User: The target is glycine cleavage system H protein from Pentapetalae.

Target sequence: MALRLFASRAASRLGISLLPRSYATVVGDLKYTDSHEWVKVEGNSATIGITDHAQEHLGDVVYVELPEEGAAVSQGTAFGAVESVKASSDVNSPISGTVTEVNNEVGDSPGLVNSSPYEKGWIIKVDLSSSDELNSLMDADKYSKFCEEEDAKH

Starting nanobody, numbered sequentially: QVQLVESGGGLVQPGGSLRLSCAASGFTLSTSSSYWVRQAPGKGPEWLSHMDRKTGTKKYTDSVKGRFTISRDNAKNTLYLQMNSLKPDDTAVYYCVAYVFSSGLRRYWGQGTQVTVSS

A model of the two together, with the target as the first chain:
């Protein structure tokens, strides 16, 4: 019983989707944009990255353009970019605030965006200026449906 | 205003060499990350090479590694791509691209320069 509860809690804590492998993973405790960014809020601090869906469609990431610490970011405005051999994508901020950290590890090892989009592949941390902006973002269920609908249009 | 102007393209035989230039104005190239992209007829863009603004580290896609060299002349505010051992498959329009931070991050493209490798 304890092992099953721990395994279930571990899966829930990671927020890993139980969908088939052909679908991108979606983490349950995050908020999402329609341009495929995720945000995790802990107090007044927000961590931002791109989704598993986004990295799959980009292919192998070769470069991440990072902002400077202290930079202002605005909801819907590009603060960075992710480049692969075949595509380039702006990274738009899900929220407004001030950059407090940048992930220099993805600067050195851009492939972390592919292998660990929700953990080691985070891009920036932001001090939120407005929590109300979170209300316009998608939860995991809405984002999963959005991705299914977007992919079905092809 | 931000502007990137490529030059140095042309017709070259297989095995030949060309040096592309990208003259930047309206911003300082050495404080921006910049890269080369090419687009062959009927194909999507292909990222080729990048030069990091902080470290100056040079990266290349596998198809050009060992044949192409990216470099920058800060005094001339110009990015270069030296292309050696050219192949017919290298035929494309070549663009330089730069990231410039202003009221947000913006990506700027040059108009491109045609490279034709004919055999």
């Amino acid at each position: 019983m304890a092992l099953r509860l721990f395994a279930s809690r571990a899966a829930s804590r990671l927020g890993i989707s139980l969908l088939p492998r052909s679908y991108a993973t979606v983490v349950g405790d995050l908020k999402y944009t329609d341009s495929h960014e995720w945000v995790k809020v802990e107090g007044n601090s927000a961590t931002i990255g791109i989704t598993d869906h986004a990295q799959e469609h980009l292919g192998d990431v070769v470069y991440v353009e990072l902002p400077e610490e202290g930079a202002a970011v605005s909801q819907g405005t590009a603060f960075g970019a992710v480049e692969s051999v075949k595509a380039s994508s702006d990274v738009n901020s899900p929220i407004s605030g001030t950059v407090t950290e940048v992930n220099n590890e993805v600067g050195d090892s851009p492939g972390l965006v592919n292998s660990s989009p929700y953990e080691k592949g985070w891009i920036i941390k932001v001090d939120l200026s407005s929590s109300d902006e979170l209300n316009s973002l998608m939860d995991a269920d809405k984002y999963s449906k959005f991705c299914e609908e977007e992919d079905a249009k092809h | 205003q931000v502007q990137l102007v490529e030059s140095g393209g042309g017709l070259v035989q297989p095995g030949g060499s060309l040096r592309l230039s990208c003259a930047a104005s309206g911003f300082t190239l050495s404080t921006s990350s910049s890269y080369w992209v090419r687009q062959a007829p009927g194909k999507g863009p292909e990222w080729l090479s990048h030069m990091d603004r902080k470290t100056g580290t040079k990266k290349y896609t596998d198809s050009v590694k060992g044949r192409f060299t990216i470099s920058r002349d800060n005094a001339k505010n110009t990015l270069y791509l030296q292309m050696n051992s050219l192949k017919p498959d290298d035929t494309a329009v070549y663009y330089c691209v730069a990231y410039v931070f202003s009221s947000g991050l913006r990506r700027y493209w040059g108009q491109g320069t045609q490279v034709t490798v004919s055999s």

Expert: All structures and binding effects here are predictions, and experiments might show something different.

User: What does Ser103→Gly do in the nanobody's CDR3?

Expert: This variant is predicted to bind far worse. Ser103 only grazes target Thr77, yet with glycine no reliable binding pose emerges. So slight a contact does not explain the loss.

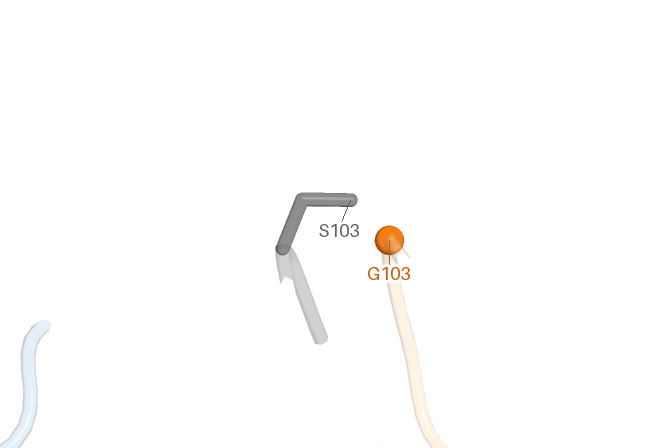
Ser103→Gly is shown with the old residue gray and the new one orange; target residues, blue in the close-ups, are too distant to appear here. Throughout, dashed lines are the polar contacts of just the one model drawn; the text counts only contacts that most of the models share.

User: And Leu105→Gly, in the same loop?

Expert: It is computed to be highly unfavorable. Leu105 rests against target Glu65, Ala78, Phe79 and Gly80, with a backbone hydrogen bond to Ala78. The variant cannot be placed with confidence, probably because glycine has no side chain to cover this patch.

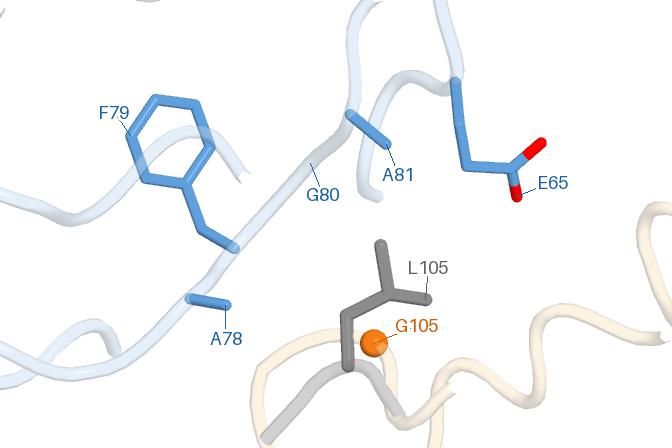
Leu105→Gly is shown beside target Glu65, Ala78, Phe79 and Gly80.

User: What about Ser33→Arg in CDR1?

Expert: A much weaker binder is expected. Ser33 hydrogen-bonds to target Tyr63 and Glu65, whereas arginine leaves the pose uncertain. Its charge should suit Glu65, so its bulk is the likelier problem.

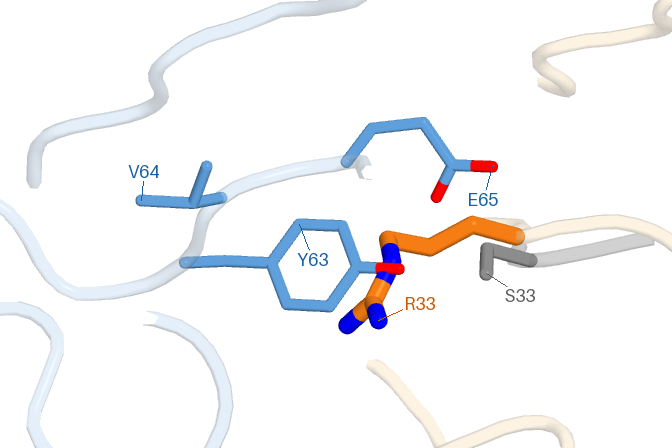
Ser33→Arg is shown with target Tyr63, Val64 and Glu65.

User: How does Lys54→Arg + Lys59→Thr + Tyr99→His + Ser103→Gly fare?

Expert: It is predicted to bind better and becomes the parent for subsequent mutations. In CDR2, Arg54 forms a salt bridge with target Glu68, which lysine hardly reached, while Thr59 gives up a hydrogen bond to the backbone of target Val62. In CDR3, His99 packs less widely than tyrosine but hydrogen-bonds to target Glu65 as well as Glu83. No single mutation can be credited, and the contacts do not explain why Gly103, still grazing target Thr77, is tolerated here.

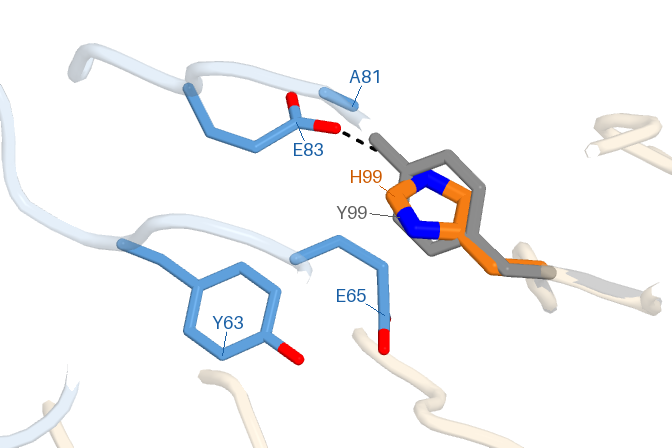
Tyr99→His is shown among target Tyr63, Glu65, Ala81 and Glu83.

User: What happens with Ser33→Thr + Tyr35→Phe + Arg53→Gln + Phe101→Val?

Expert: The combination is predicted to be strongly deleterious, with no dependable pose. In the parent, Arg53 forms salt bridges with target Glu65 and Glu68, Ser33 bonds to target Tyr63 and Glu65, Tyr35 bonds to target Glu83, and Phe101 lies against target Glu65 and Pro67. Losing the arginine's charge is one plausible cause, but it is not isolated.

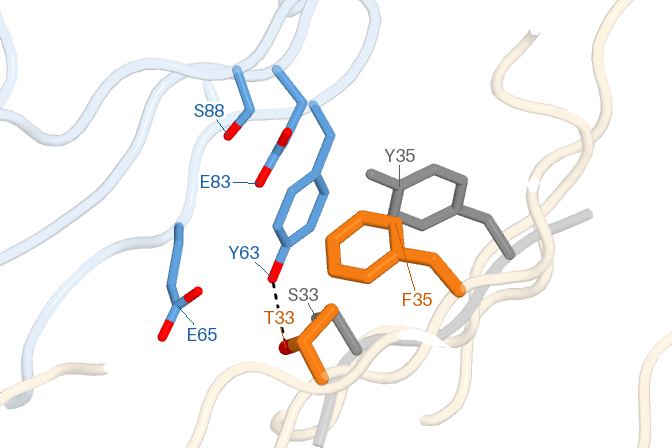
Ser33→Thr + Tyr35→Phe is shown with target Tyr63, Glu65, Glu83 and Ser88.

User: What does His50→Gly do in CDR2?

Expert: It is computed to be favorable and is carried forward. His50's contact with target Tyr63 disappears, but the binder's framework Trp47 now lies against target Tyr63 and Glu83, and binder Asp52 hydrogen-bonds to that tyrosine. Removing the ring may let these neighbors settle closer. Meanwhile, binder Arg54 loses its salt bridge to target Glu68, and binder Phe101 its contact with target Pro67.

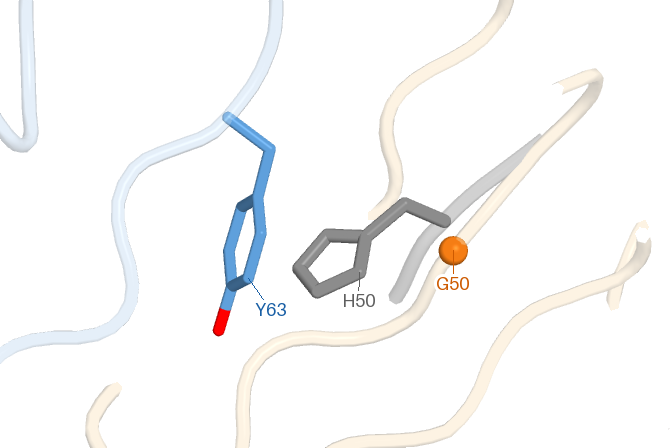
His50→Gly is shown next to target Tyr63.

User: And Arg54→Met + Leu105→Tyr?

Expert: This pair is predicted to bind far worse, and no clear pose remains. The parent's Arg54 now touches target Leu66 and hydrogen-bonds to Asn104, a bond methionine is ill suited to make. Tyrosine may also be too large for leucine's place against target Glu65, Ala78 and Gly80. Either mutation could be responsible.

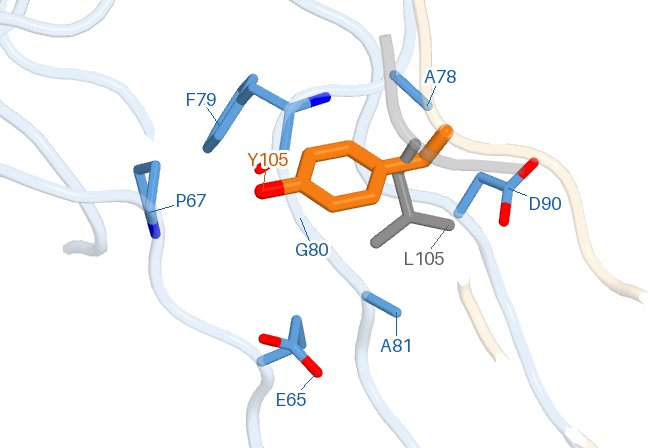
Leu105→Tyr is shown near target Glu65, Ala78, Phe79 and Gly80.

User: What about Arg53→Lys in CDR2?

Expert: The variant is expected to be a weaker binder. Lysine keeps the salt bridge to target Glu65 and the hydrogen bond to the backbone of Leu66, but loses Glu68. Binder Arg54 also loses its hold on target Leu66 and Asn104. Arginine's broad charged group seems better able to span both glutamates.

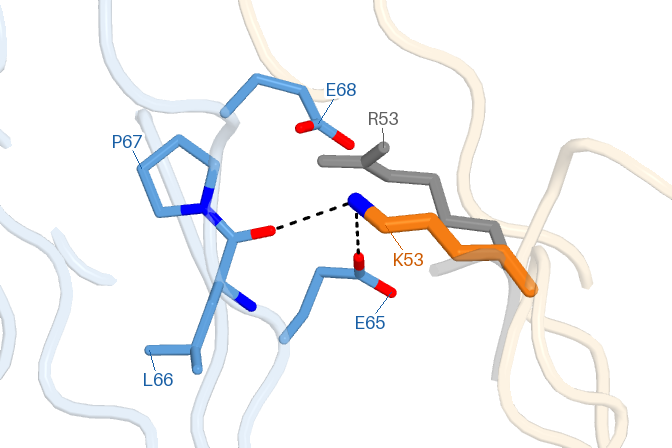
Arg53→Lys is shown with target Glu65, Leu66, Pro67 and Glu68.

User: How does Tyr35→Ile + Phe101→Trp compare with the parent?

Expert: It is computed to be unfavorable. In CDR1, Ile35 loses the hydrogen bond to target Glu83, although binder Trp47 gains one. In CDR3, Trp101 adds a hydrogen bond to target Glu65 and packing against Leu66 and Pro67. Given these gains, the contacts do not readily explain the result.

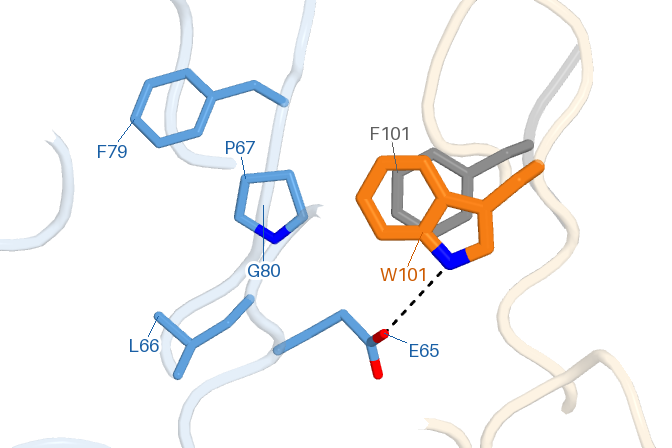
Phe101→Trp is shown against target Glu65, Leu66, Pro67 and Phe79.

User: What is the effect of Arg107→His in CDR3?

Expert: The mutation is predicted to be deleterious. Arg107 forms salt bridges with target Glu83 and Asp90 and a hydrogen bond with Ser88. Histidine makes only a hydrogen bond to Asp90, presumably because it is shorter and mostly uncharged.

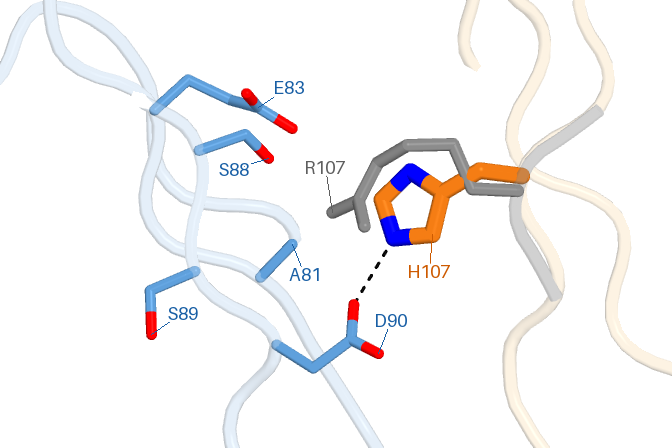
Arg107→His is shown with target Glu83, Ser88 and Asp90.

User: And Tyr35→Val?

Expert: It is predicted to be neutral, so the parent stays. Valine scarcely reaches target Glu83, but binder Trp47 picks up a hydrogen bond to it. Binder His99 and Leu105 also gain packing against target Tyr63 and Ala81, respectively. These adjustments may offset the loss of tyrosine's contacts.

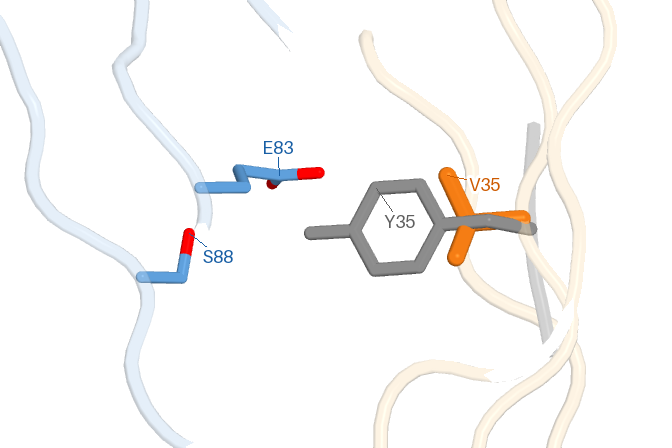
Tyr35→Val is shown beside target Glu83 and Ser88.

User: What does Phe101→Tyr do?

Expert: This variant is predicted to bind about as well as the parent and is not kept. The ring still lies against target Glu65 and Phe79, and tyrosine adds hydrogen bonds to Glu65 and the Phe79 backbone. They may only repay the cost of taking the hydroxyl out of water.

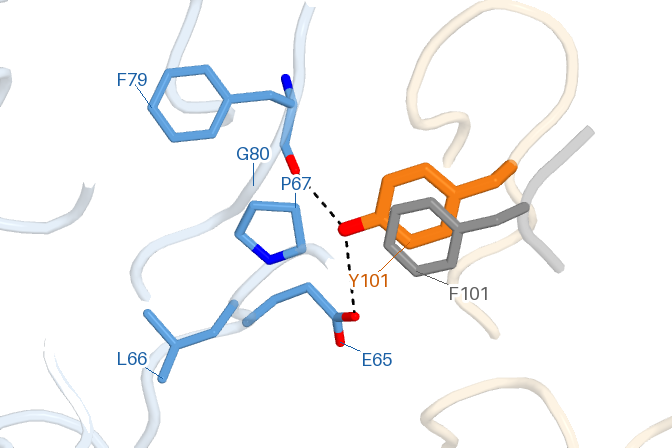
Phe101→Tyr is shown near target Glu65, Pro67 and Phe79.

User: What about Arg53→Tyr + Arg107→Gln?

Expert: A far weaker binder is expected, with no trustworthy pose. The mutations remove the charges that pair with target Glu65 and Glu68 at one site and Glu83 and Asp90 at the other. Neutral side chains probably serve these acidic patches poorly.

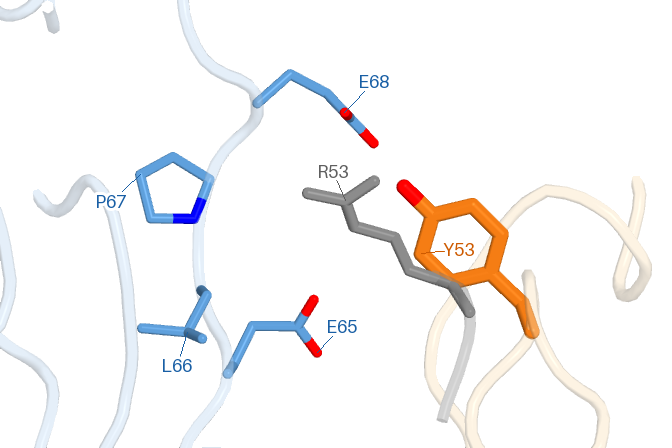
Arg53→Tyr is shown with target Glu65, Leu66, Pro67 and Glu68.

User: How does Tyr35→Phe + Thr57→Asn fare?

Expert: It is predicted to be beneficial and becomes the parent. Phe35 trades tyrosine's contacts with target Glu83 for packing against Tyr63, which may suit a nonpolar ring. Position 57, in CDR2, has no lasting target contact before or after, though an indirect contribution cannot be excluded.

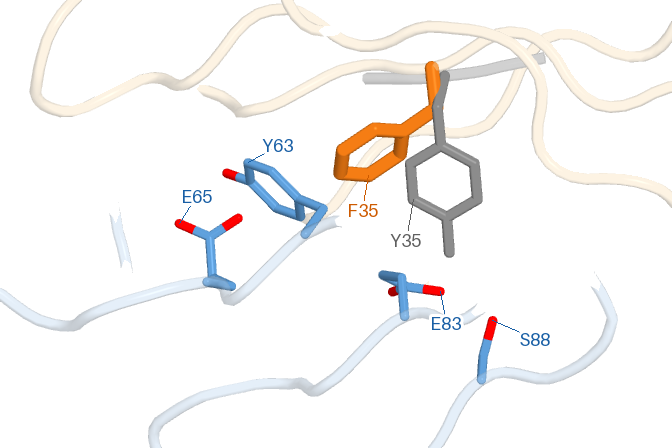
Tyr35→Phe is shown among target Tyr63, Glu65, Glu83 and Ser88.

User: And Phe35→Tyr + Gly50→His + Arg54→Lys + His99→Tyr?

Expert: Restoring these starting residues is computed to be very unfavorable, and the pose becomes uncertain. In the parent, Phe35 meets target Tyr63, Arg54 meets target Leu66, Glu68 and Asn104, and His99 bonds to target Glu65 and Glu83, while Gly50 makes no lasting contact. The variant resembles the lone Ser103→Gly mutant, so Gly103 may be tolerated only alongside some of the residues replaced here.

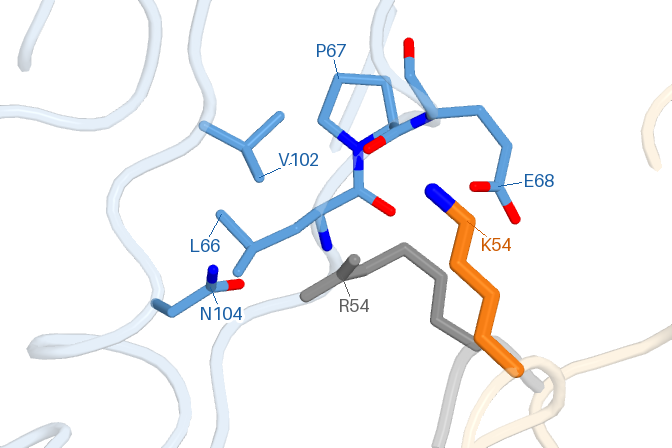
Arg54→Lys is shown near target Leu66, Glu68 and Asn104.

User: What happens with Ser33→Thr + Arg53→Tyr?

Expert: It is predicted to bind much worse. Thr33 keeps serine's hydrogen bonds and adds packing, but Tyr53 merely leans on target Glu68, losing the salt bridges and the bond to the Leu66 backbone. Binder Phe35 also loses contact with target Tyr63. The missing arginine is the likelier cause, although threonine may contribute.

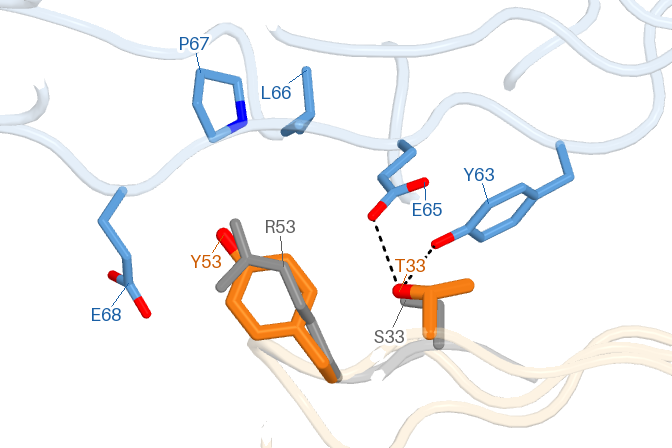
Ser33→Thr + Arg53→Tyr is shown with target Tyr63, Glu65, Leu66 and Glu68.

User: What about Phe35→Leu + Thr59→Ser?

Expert: The pair is predicted to be deleterious. Leu35 still touches target Tyr63 and adds Glu83, while Ser59 loses threonine's faint contacts with target Val62 and Tyr63. CDR3 gains some packing, but binder Trp47 no longer packs against target Val85. That loss may matter, though the contacts give no clear explanation.

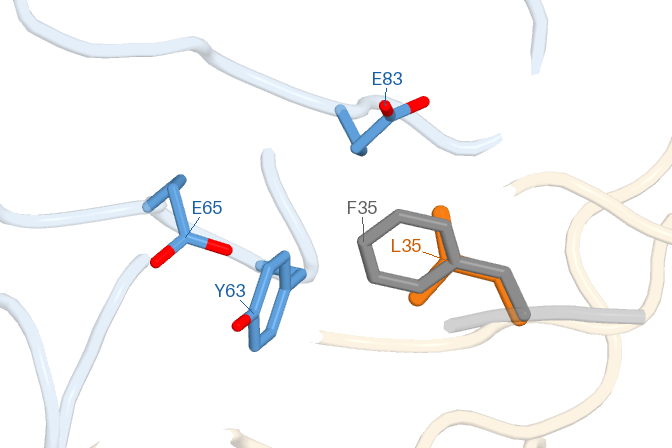
Phe35→Leu is shown beside target Tyr63, Glu65 and Glu83.

User: Which design comes out best overall?

Expert: The variant carrying Tyr35→Phe + His50→Gly + Lys54→Arg + Thr57→Asn + Lys59→Thr + Tyr99→His + Ser103→Gly does. It is predicted to bind far better than the starting nanobody, with a confidently modelled interface.

Its sequence: QVQLVESGGGLVQPGGSLRLSCAASGFTLSTSSSFWVRQAPGKGPEWLSGMDRRTGNKTYTDSVKGRFTISRDNAKNTLYLQMNSLKPDDTAVYYCVAHVFSGGLRRYWGQGTQVTVSS

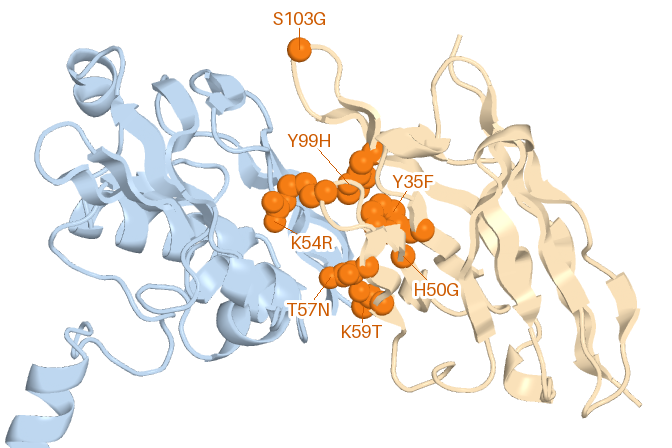
The whole complex is shown with the target pale blue, the binder pale orange and the side chains that differ from the start as orange spheres.

User: What does this target want from a binder?

Expert: The predictions favor positive charges and hydrogen-bond donors facing its acidic surface. Binder Arg53 spans target Glu65 and Glu68, and binder Arg107 spans target Glu83 and Asp90. The binder's small, polar Ser33 and its His99 bond to the same region, while its Arg54 reaches target Asn104.

They also favor nonpolar packing, with binder Leu105 over target Ala78 and Gly80, binder Trp47 against target Val62, Tyr63 and Val85, and binder Phe35 on target Tyr63. Glycine at binder position 50 appears to leave room for this, and position 101 accepts phenylalanine or tyrosine.

They disfavor replacing Arg53, even with lysine, putting histidine at 107, stripping the side chain from 105 or placing arginine at 33. Added contacts alone do not guarantee better predicted binding.